Mutations in a minibinder against a DUF4406 domain-containing protein

The binder covers a largely helical surface of a DUF4406 domain-containing protein from Eubacteriales, where nonpolar and aromatic side chains lie among polar and charged ones. The target sequence may be one domain of the protein. All structures and binding outcomes here come from computation, and none is measured.

Target sequence: MTQTKGVVYLAGPISSNLDGYQREFSIARELVRGAGYTTVDSTFLPLGLKENDYMRISLAVLEAADTVVALKGWTHSQGAQIEWAYAQRTGKRRLTLAQFCEENNILNAPEDTEVGKREKAG

Starting binder, 63 residues: MIPVYEEIMTEEEYDARFEFLINNPFKFMDFVHEKAGKKVIPQFEEEDGKYILRIYKQEDFEQ

The two are predicted to dock like this:
């Protein structure tokens, strides 16, 4: 089994960003996993769960993590706000994705050349 | 940051408030909104042996 630096829960808007949340979580997963962490989140849950059940399961998933990384727009998401409060109360580390990237030197690579080097068509 | 709402509690009350969040997360948010309005973020804080629920404006986390 591959050892990692720790377990990161990704907290971000889902219901208020139904058209884009899969992409936002996918981007965040790649960045955090690329830095050597295991990621967990609640995007694996099916649509149609009662909101309370969704959140109770999400909090159980969050409990397994050492750190919460909050995605863009988290301040407008009740689910992410609940997860943030839970993380604070339970002593988990909390940072935004931008803070995570800065701390892990993810933006030390050439900012535009990383994206443009692979695919320039924008 | 300056909270919109602040409530100092005993440890028992603080723990009970947290259990309420766990068991009824959206009712917890209803309580938060009743106390501090919408566009706010709650935080469970401990300071100098005190157990505190502080509620802040969302915009304070976006700067």
């Amino acid at each position: 089994m591959t050892q990692t630096k720790g377990v990161v829960y990704l907290a971000g808007p889902i219901s208020s960003n139904l058209d884009g949340y899969q992409r936002e979580f996918s981007i965040a997963r790649e960045l955090v996993r690329g830095a050597g962490y295991t990621t967990v989140d609640s995007t694996f849950l099916p649509l149609g769960l009662k909101e309370n059940d969704y959140m109770r399961i999400s909090l159980a998933v969050l409990e397994a993590a050492d750190t919460v990384v909050a995605l863009k727009g988290w301040t407008h998401s009740q689910g992410a706000q609940i997860e943030w409060a839970y993380a604070q109360r339970t002593g988990k580390r909390r940072l935004t994705l931008a803070q995570f990237c800065e701390e892990n030197n993810i933006l030390n690579a050439p900012e535009d050349t990383e994206v443009g080097k692979r695919e320039k068509a924008g | 940051m300056i909270p919109v709402y602040e409530e100092i509690m005993t440890e028992e009350e603080y723990d009970a408030r947290f259990e309420f969040l766990i068991n009824n997360p959206f009712k917890f948010m209803d309580f938060v909104h009743e106390k501090a309005g919408k566009k706010v973020i709650p935080q469970f804080e401990e300071e100098d042996g005190k157990y505190i629920l502080r509620i802040y404006k969302q915009e304070d986390f976006e700067q």

Each mutant is made from, and compared with, the working design, meaning the best so far.

Mutant 1. Q58N shortens a binder loop residue that lies against target Thr75 and hydrogen-bonds to its backbone and to target His76. In the presence of Q58N, predicted binding appears enhanced. Asn58 keeps these contacts, while binder Gln43 loses a hydrogen bond to target Trp84. The shorter amide may hold the same partners with less flexibility to give up. Q58N enters the working design.

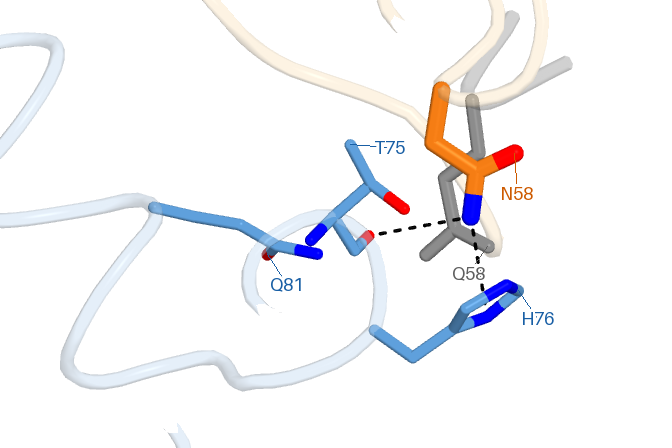
Q58N beside target Thr75, His76 and Gln81, with the old side chain gray, the new one orange and target residues blue. Here and below, any dashes link polar atoms that lie close in one sampled model; the text goes by what most predictions agree on, which may be fewer bonds.

Mutant 2. Y14L replaces a ring in the binder's first helix that rests on target Arg89. The modelled complex is likely looser than with the working design. Leu14 still reaches Arg89, and contacts are even gained elsewhere. An aromatic face may suit arginine's flat, charged end better than an aliphatic chain does. Tyr14 stays.

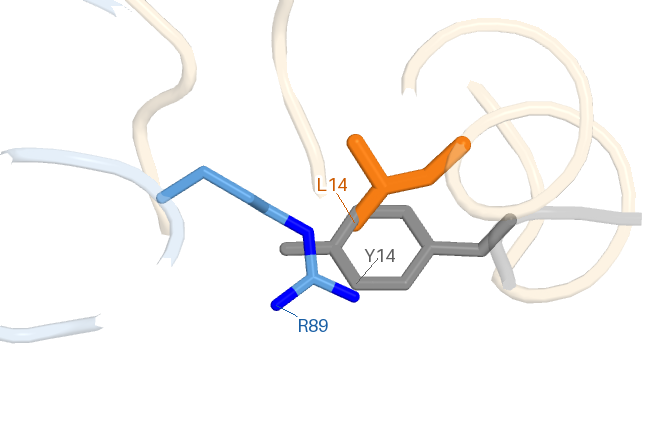
Y14L next to target Arg89.

Mutant 3. F61L changes a binder loop residue that contacts target Trp74 and Trp84. Once it is made, the predicted interaction is greatly undermined. Leu61 meets only Trp74, and binder Glu62 loses its hydrogen bond to target His76. Leucine probably lacks the breadth to cover this aromatic patch and steady the loop. The mutation is dropped.

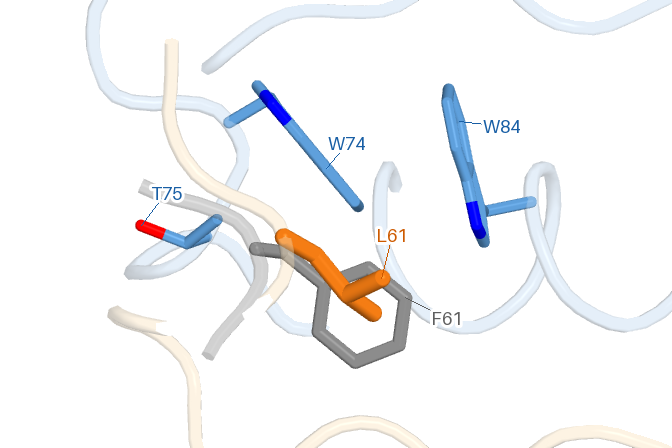
F61L with target Trp74, Thr75 and Trp84.

Mutant 4. L21V shortens a side chain in the binder's first helix that sits against target Ile82 and Tyr86. With L21V present, predicted binding appears sharply diminished. Val21 only grazes Ile82 and misses Tyr86. Valine seems too short to fill this hydrophobic spot, and it also favors helices less than leucine does. Leu21 is kept.

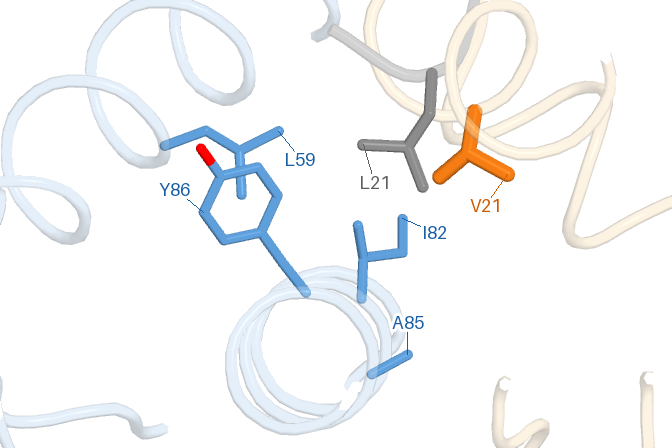
L21V among target Leu59, Ile82, Ala85 and Tyr86.

Mutant 5. F26L and V40L come together. Binder Phe26, in the second helix, spans target Glu51, Met55, Gln78 and Ile82, while binder Val40, in the second strand, skims target Gln81. The modelled complex is likely much looser. Leu26 retains Glu51 and gains contact and a backbone hydrogen bond with target Asn52, but leaves Met55, Gln78 and Ile82. Leu40 remains marginal. Losing the ring is a plausible cause, though neither mutation is tested alone. Both are discarded.

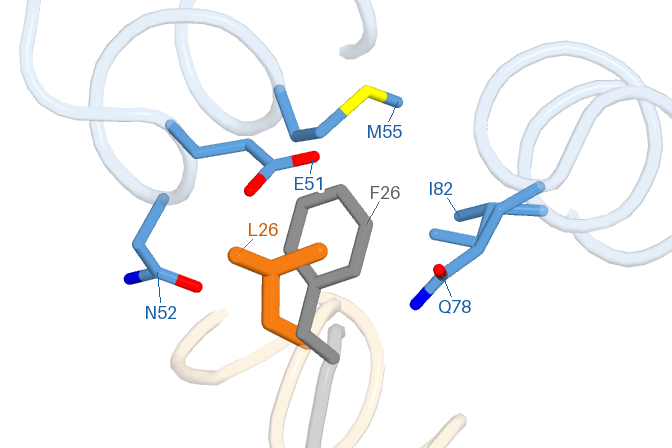
F26L with target Glu51, Asn52, Met55, Gln78 and Ile82.

Mutant 6. P25L and I41A alter two contact sites. Binder Pro25, in the second helix, touches target Met55 and Ile82, and binder Ile41, in the second strand, touches target Trp74, Thr75 and Gln81. Once both are made, the predicted interaction is severely undermined. The binder cannot be placed reliably, so new contacts are unknown. Either the lost proline rigidity or the lost isoleucine bulk could be responsible. Neither mutation is kept.

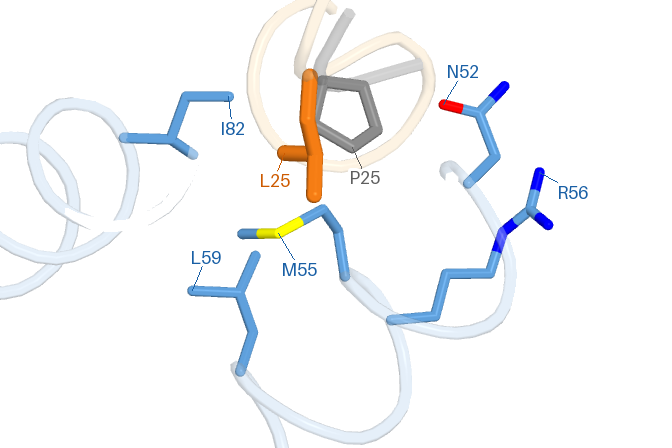
P25L near target Asn52, Met55, Arg56, Leu59 and Ile82.

Mutant 7. F31Y and Q43N are paired. Binder Phe31, in the second helix, has no consistent target contact, while binder Gln43, in the second strand, lies along target Gln88 and hydrogen-bonds to target Arg94. In their presence, predicted binding appears enhanced. Tyr31 also stays clear of the target, Asn43 keeps both partners, and binder Phe44 loses its backbone hydrogen bond to Gln88. The contacts do not explain the gain, and neither mutation can be credited alone. Both join the working design.

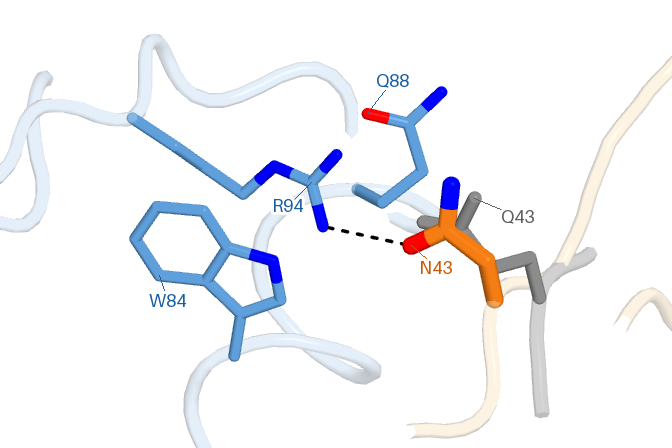
Q43N with target Trp84, Gln88 and Arg94.

Mutant 8. N43V replaces the binder amide that touches target Gln88 and hydrogen-bonds to target Arg94. The modelled complex is likely looser than with the working design. Val43 still meets Gln88 but has no side-chain acceptor for Arg94, which probably accounts for the decline. Asn43 remains.

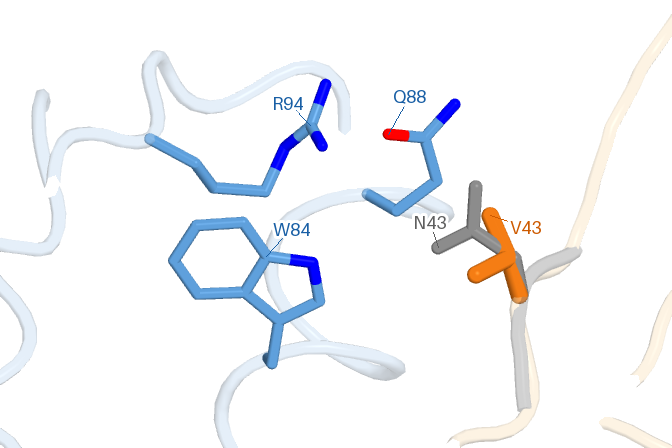
N43V with target Trp84, Gln88 and Arg94.

Mutant 9. F61Y adds a hydroxyl to the binder ring lying against target Trp74 and Trp84. Once it is made, the predicted interaction is essentially preserved. Tyr61 contacts both tryptophans. Set beside F61L, this suggests that the aromatic ring matters and the hydroxyl adds little. The working design keeps Phe61.

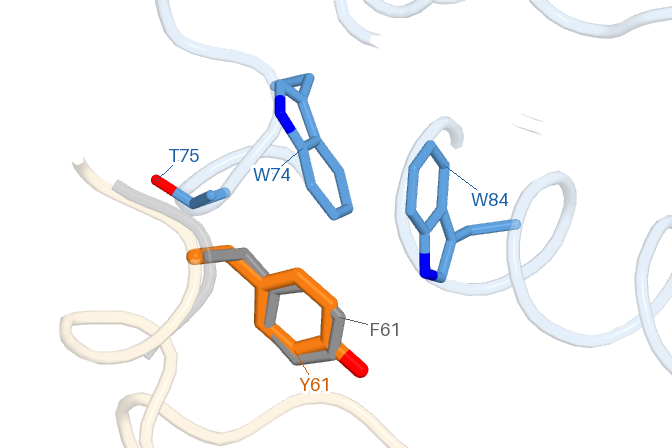
F61Y with target Trp74, Thr75 and Trp84.

Mutant 10. F18M changes a residue in the binder's first helix that covers target Tyr86, Arg89 and Thr90. In its presence, predicted binding appears strongly diminished. Met18 reaches only Arg89, and binder Phe44 loses its contact with that arginine. A narrow, flexible chain apparently cannot replace a broad ring here. Phe18 stays.

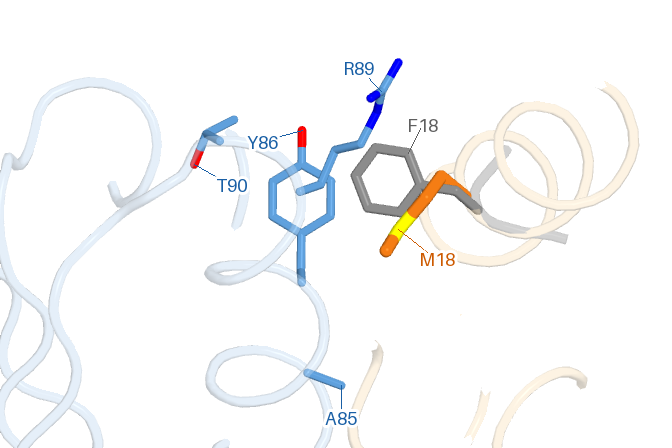
F18M among target Ala85, Tyr86, Arg89 and Thr90.

Mutant 11. P25I replaces the binder proline that touches target Met55 and Ile82. The modelled complex is likely far looser. Ile25 keeps both and adds target Leu59, but binder Leu21, Met29 and Asn58 lose their links to target Tyr86, Gln81 and His76, respectively. The larger residue may shift the binder, or proline may be needed to shape the start of the second helix. The mutation is set aside.

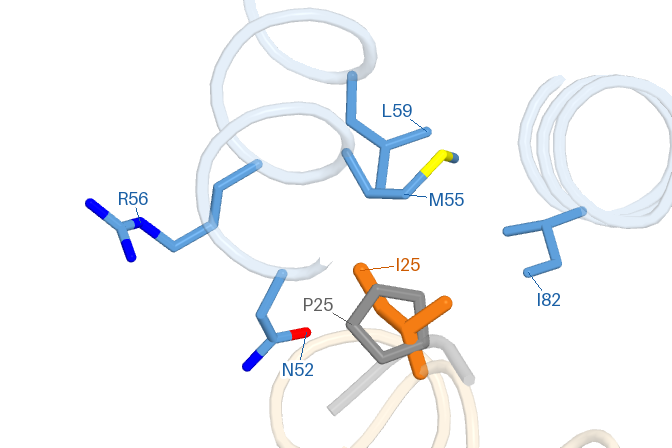
P25I near target Asn52, Met55, Arg56, Leu59 and Ile82.

Mutant 12. P25G removes the binder proline's ring from beside target Met55 and Ile82. Once it is made, the predicted interaction is badly undermined, and no dependable binding arrangement emerges. Glycine offers no side chain and frees the backbone. Since larger and smaller replacements both fare poorly, proline's compact shape and rigidity probably matter. Pro25 is retained.

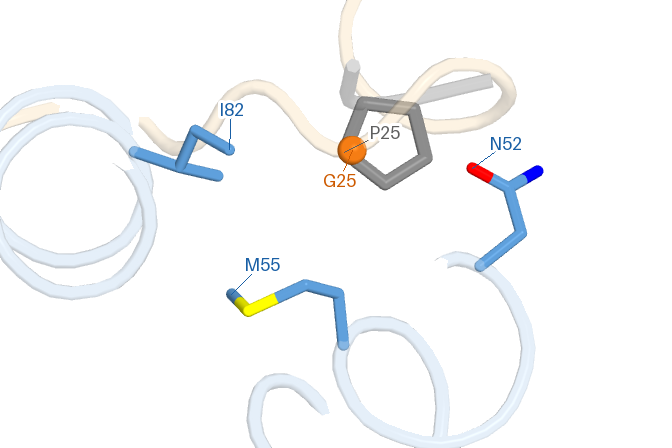
P25G laid onto the earlier design's pose, with target Asn52, Met55 and Ile82.

Mutant 13. P42A changes a proline in the binder's second strand that only brushes target Ala85. With P42A present, predicted binding appears greatly diminished. Ala42 is just as peripheral, but neighboring binder Asn43 loses its hydrogen bond to target Arg94. New contacts, including a hydrogen bond from binder Asn23 to target Arg56, do not compensate. The proline may serve to position the strand, and it stays.

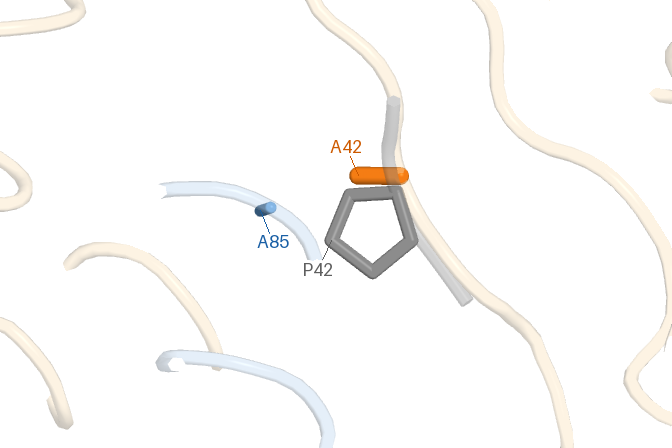
P42A beside target Ala85.

Mutant 14. F26Y and E62L are combined. Binder Phe26 contacts target Glu51, Met55, Gln78 and Ile82, while binder Glu62, in the loop, rests on target Thr75 and hydrogen-bonds to it and to target His76. The modelled complex is likely looser. Tyr26 keeps the ring's contacts. Leu62 touches Thr75 without either hydrogen bond, and binder Asn58 loses its bond to His76. These polar losses are the likelier cause, though the pairing leaves that uncertain. Neither mutation is adopted.

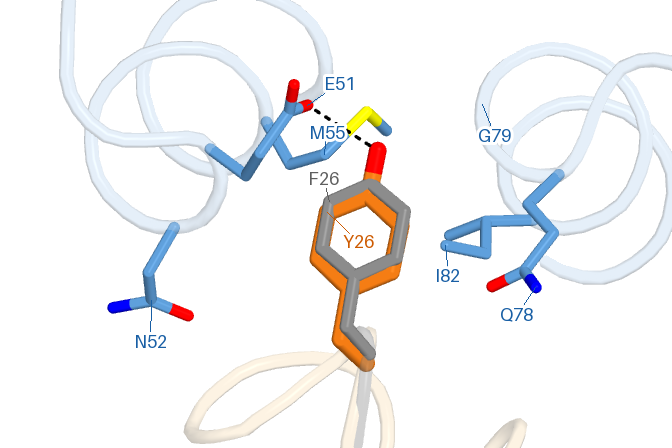
F26Y with target Glu51, Asn52, Met55, Gln78, Gly79 and Ile82.

Mutant 15. F61A and E62V change adjacent binder loop residues, the ring against target Trp74 and Trp84 and the acid bonded to target Thr75 and His76. Once both are made, the predicted interaction is heavily undermined. Ala61 scarcely reaches Trp84, Val62 lies against target Thr96 instead, and binder Asn58 loses its His76 bond. The loop seems to lose both aromatic and polar anchoring, in unknown shares. The working design is unchanged.

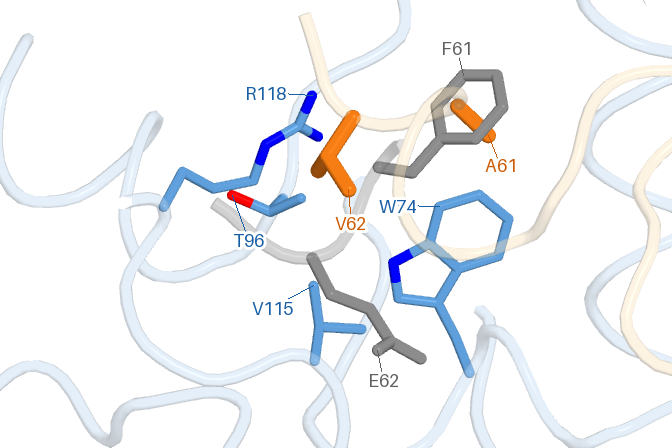
E62V and F61A, with the old binder laid onto the new pose, near target Trp74, Thr96, Val115 and Arg118.

Mutant 16. N43Y puts a large ring where binder Asn43 meets target Gln88 and Arg94. In its presence, predicted binding appears sharply diminished. Tyr43 touches Gln88 and target Trp84 and hydrogen-bonds to the latter, but the Arg94 bond disappears. Binder Leu21 also leaves target Ile82, and binder Phe61 leaves Trp84. Like valine, tyrosine fails to engage the arginine, and its bulk may disturb the wider fit. It is not kept.

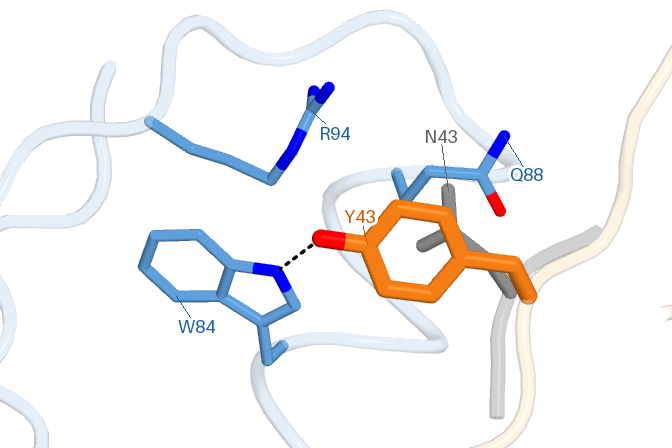
N43Y with target Trp84, Gln88 and Arg94.

Mutant 17. E62I replaces only the binder acid that hydrogen-bonds to target Thr75 and His76. The modelled complex is likely looser than with the working design. Ile62 hardly contacts Thr75, both bonds vanish, and binder Asn58 again loses His76. This supports a polar role for position 62, and suggests that E62L could account for the decline in mutant 14. Glu62 stays.

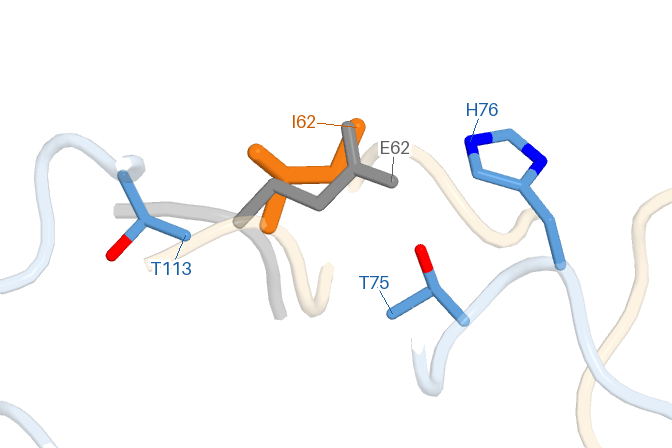
E62I with target Thr75, His76 and Thr113.

Mutant 18. D30K reverses a charge in the binder's second helix, at a position with no persistent target contact. Once it is made, the predicted interaction is about the same as in the working design. Lys30 finds no regular partner either, which probably explains the indifference. Asp30 remains.

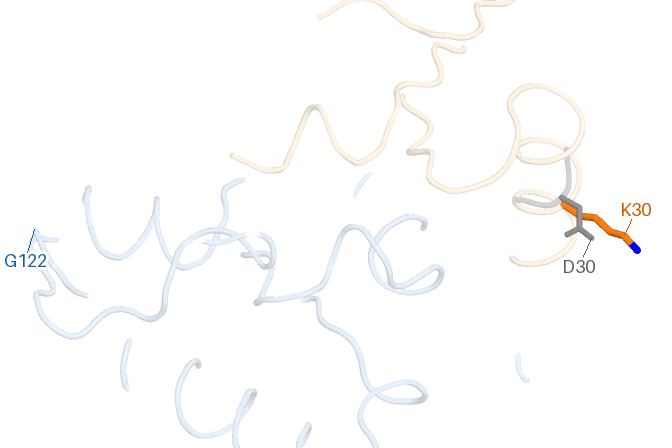
D30K shown with target Gly122.

Mutant 19. N43E places an acid where binder Asn43 touches target Gln88 and hydrogen-bonds to target Arg94. In its presence, predicted binding appears enhanced. Glu43 forms a salt bridge with Arg94 and hydrogen bonds with target Trp84 and Gln88, and binder Phe44 regains its backbone bond to Gln88. Binder Met29 and Phe61 lose contact with target Gln81 and Trp84, respectively. A carboxylate seems well matched to this cluster of donors and positive charge. N43E is carried forward.

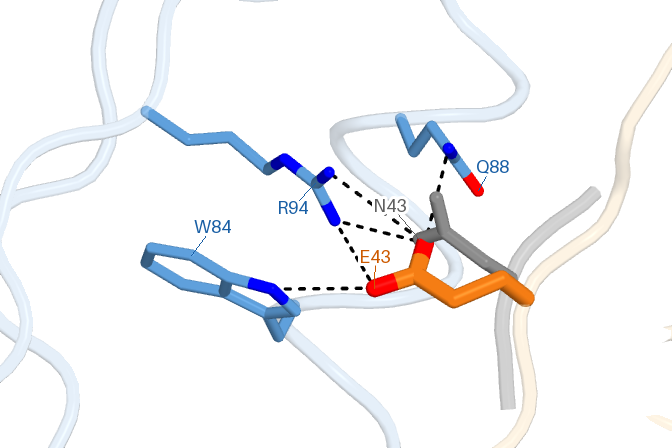
N43E with target Trp84, Gln88 and Arg94.

The best design overall is mutant 19, which differs from the start by F31Y, Q43E (by way of asparagine) and Q58N. Its interface is confidently modelled, and its predicted binding is far better than that of the starting binder.

Final binder: MIPVYEEIMTEEEYDARFEFLINNPFKFMDYVHEKAGKKVIPEFEEEDGKYILRIYKNEDFEQ

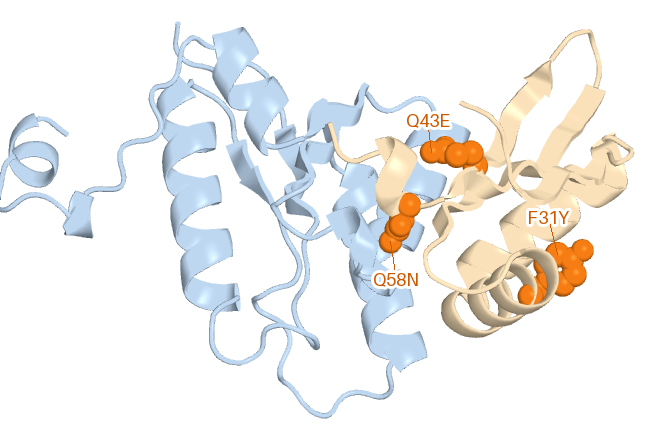
The whole final complex, with the target pale blue, the binder pale orange and side chains that differ from the start as orange spheres.

On this target, the predictions favor a broad hydrophobic contact flanked by specific polar ones. Binder Phe18 and Leu21 cover the helix bearing target Ile82, Tyr86 and Thr90, while binder Tyr14 lies against target Arg89. Binder Pro25 and Phe26 meet target Met55 and Ile82, and position 61 favors phenylalanine or tyrosine beside target Trp74. The evidence for Phe26 comes only from paired mutations, as does that for binder Ile41. The salt bridge from binder Asp15 to Arg89 is present at both start and finish but is untested.

For the polar contacts, the predictions favor glutamate at binder position 43, facing target Trp84, Gln88 and Arg94, and asparagine at 58 with glutamate at 62, facing target Thr75 and His76. They argue against swapping the contacting rings for aliphatic chains, shortening Leu21, placing nonpolar or bulky residues at 43 or 62, and replacing binder Pro25 or Pro42, even though the latter hardly meets the target.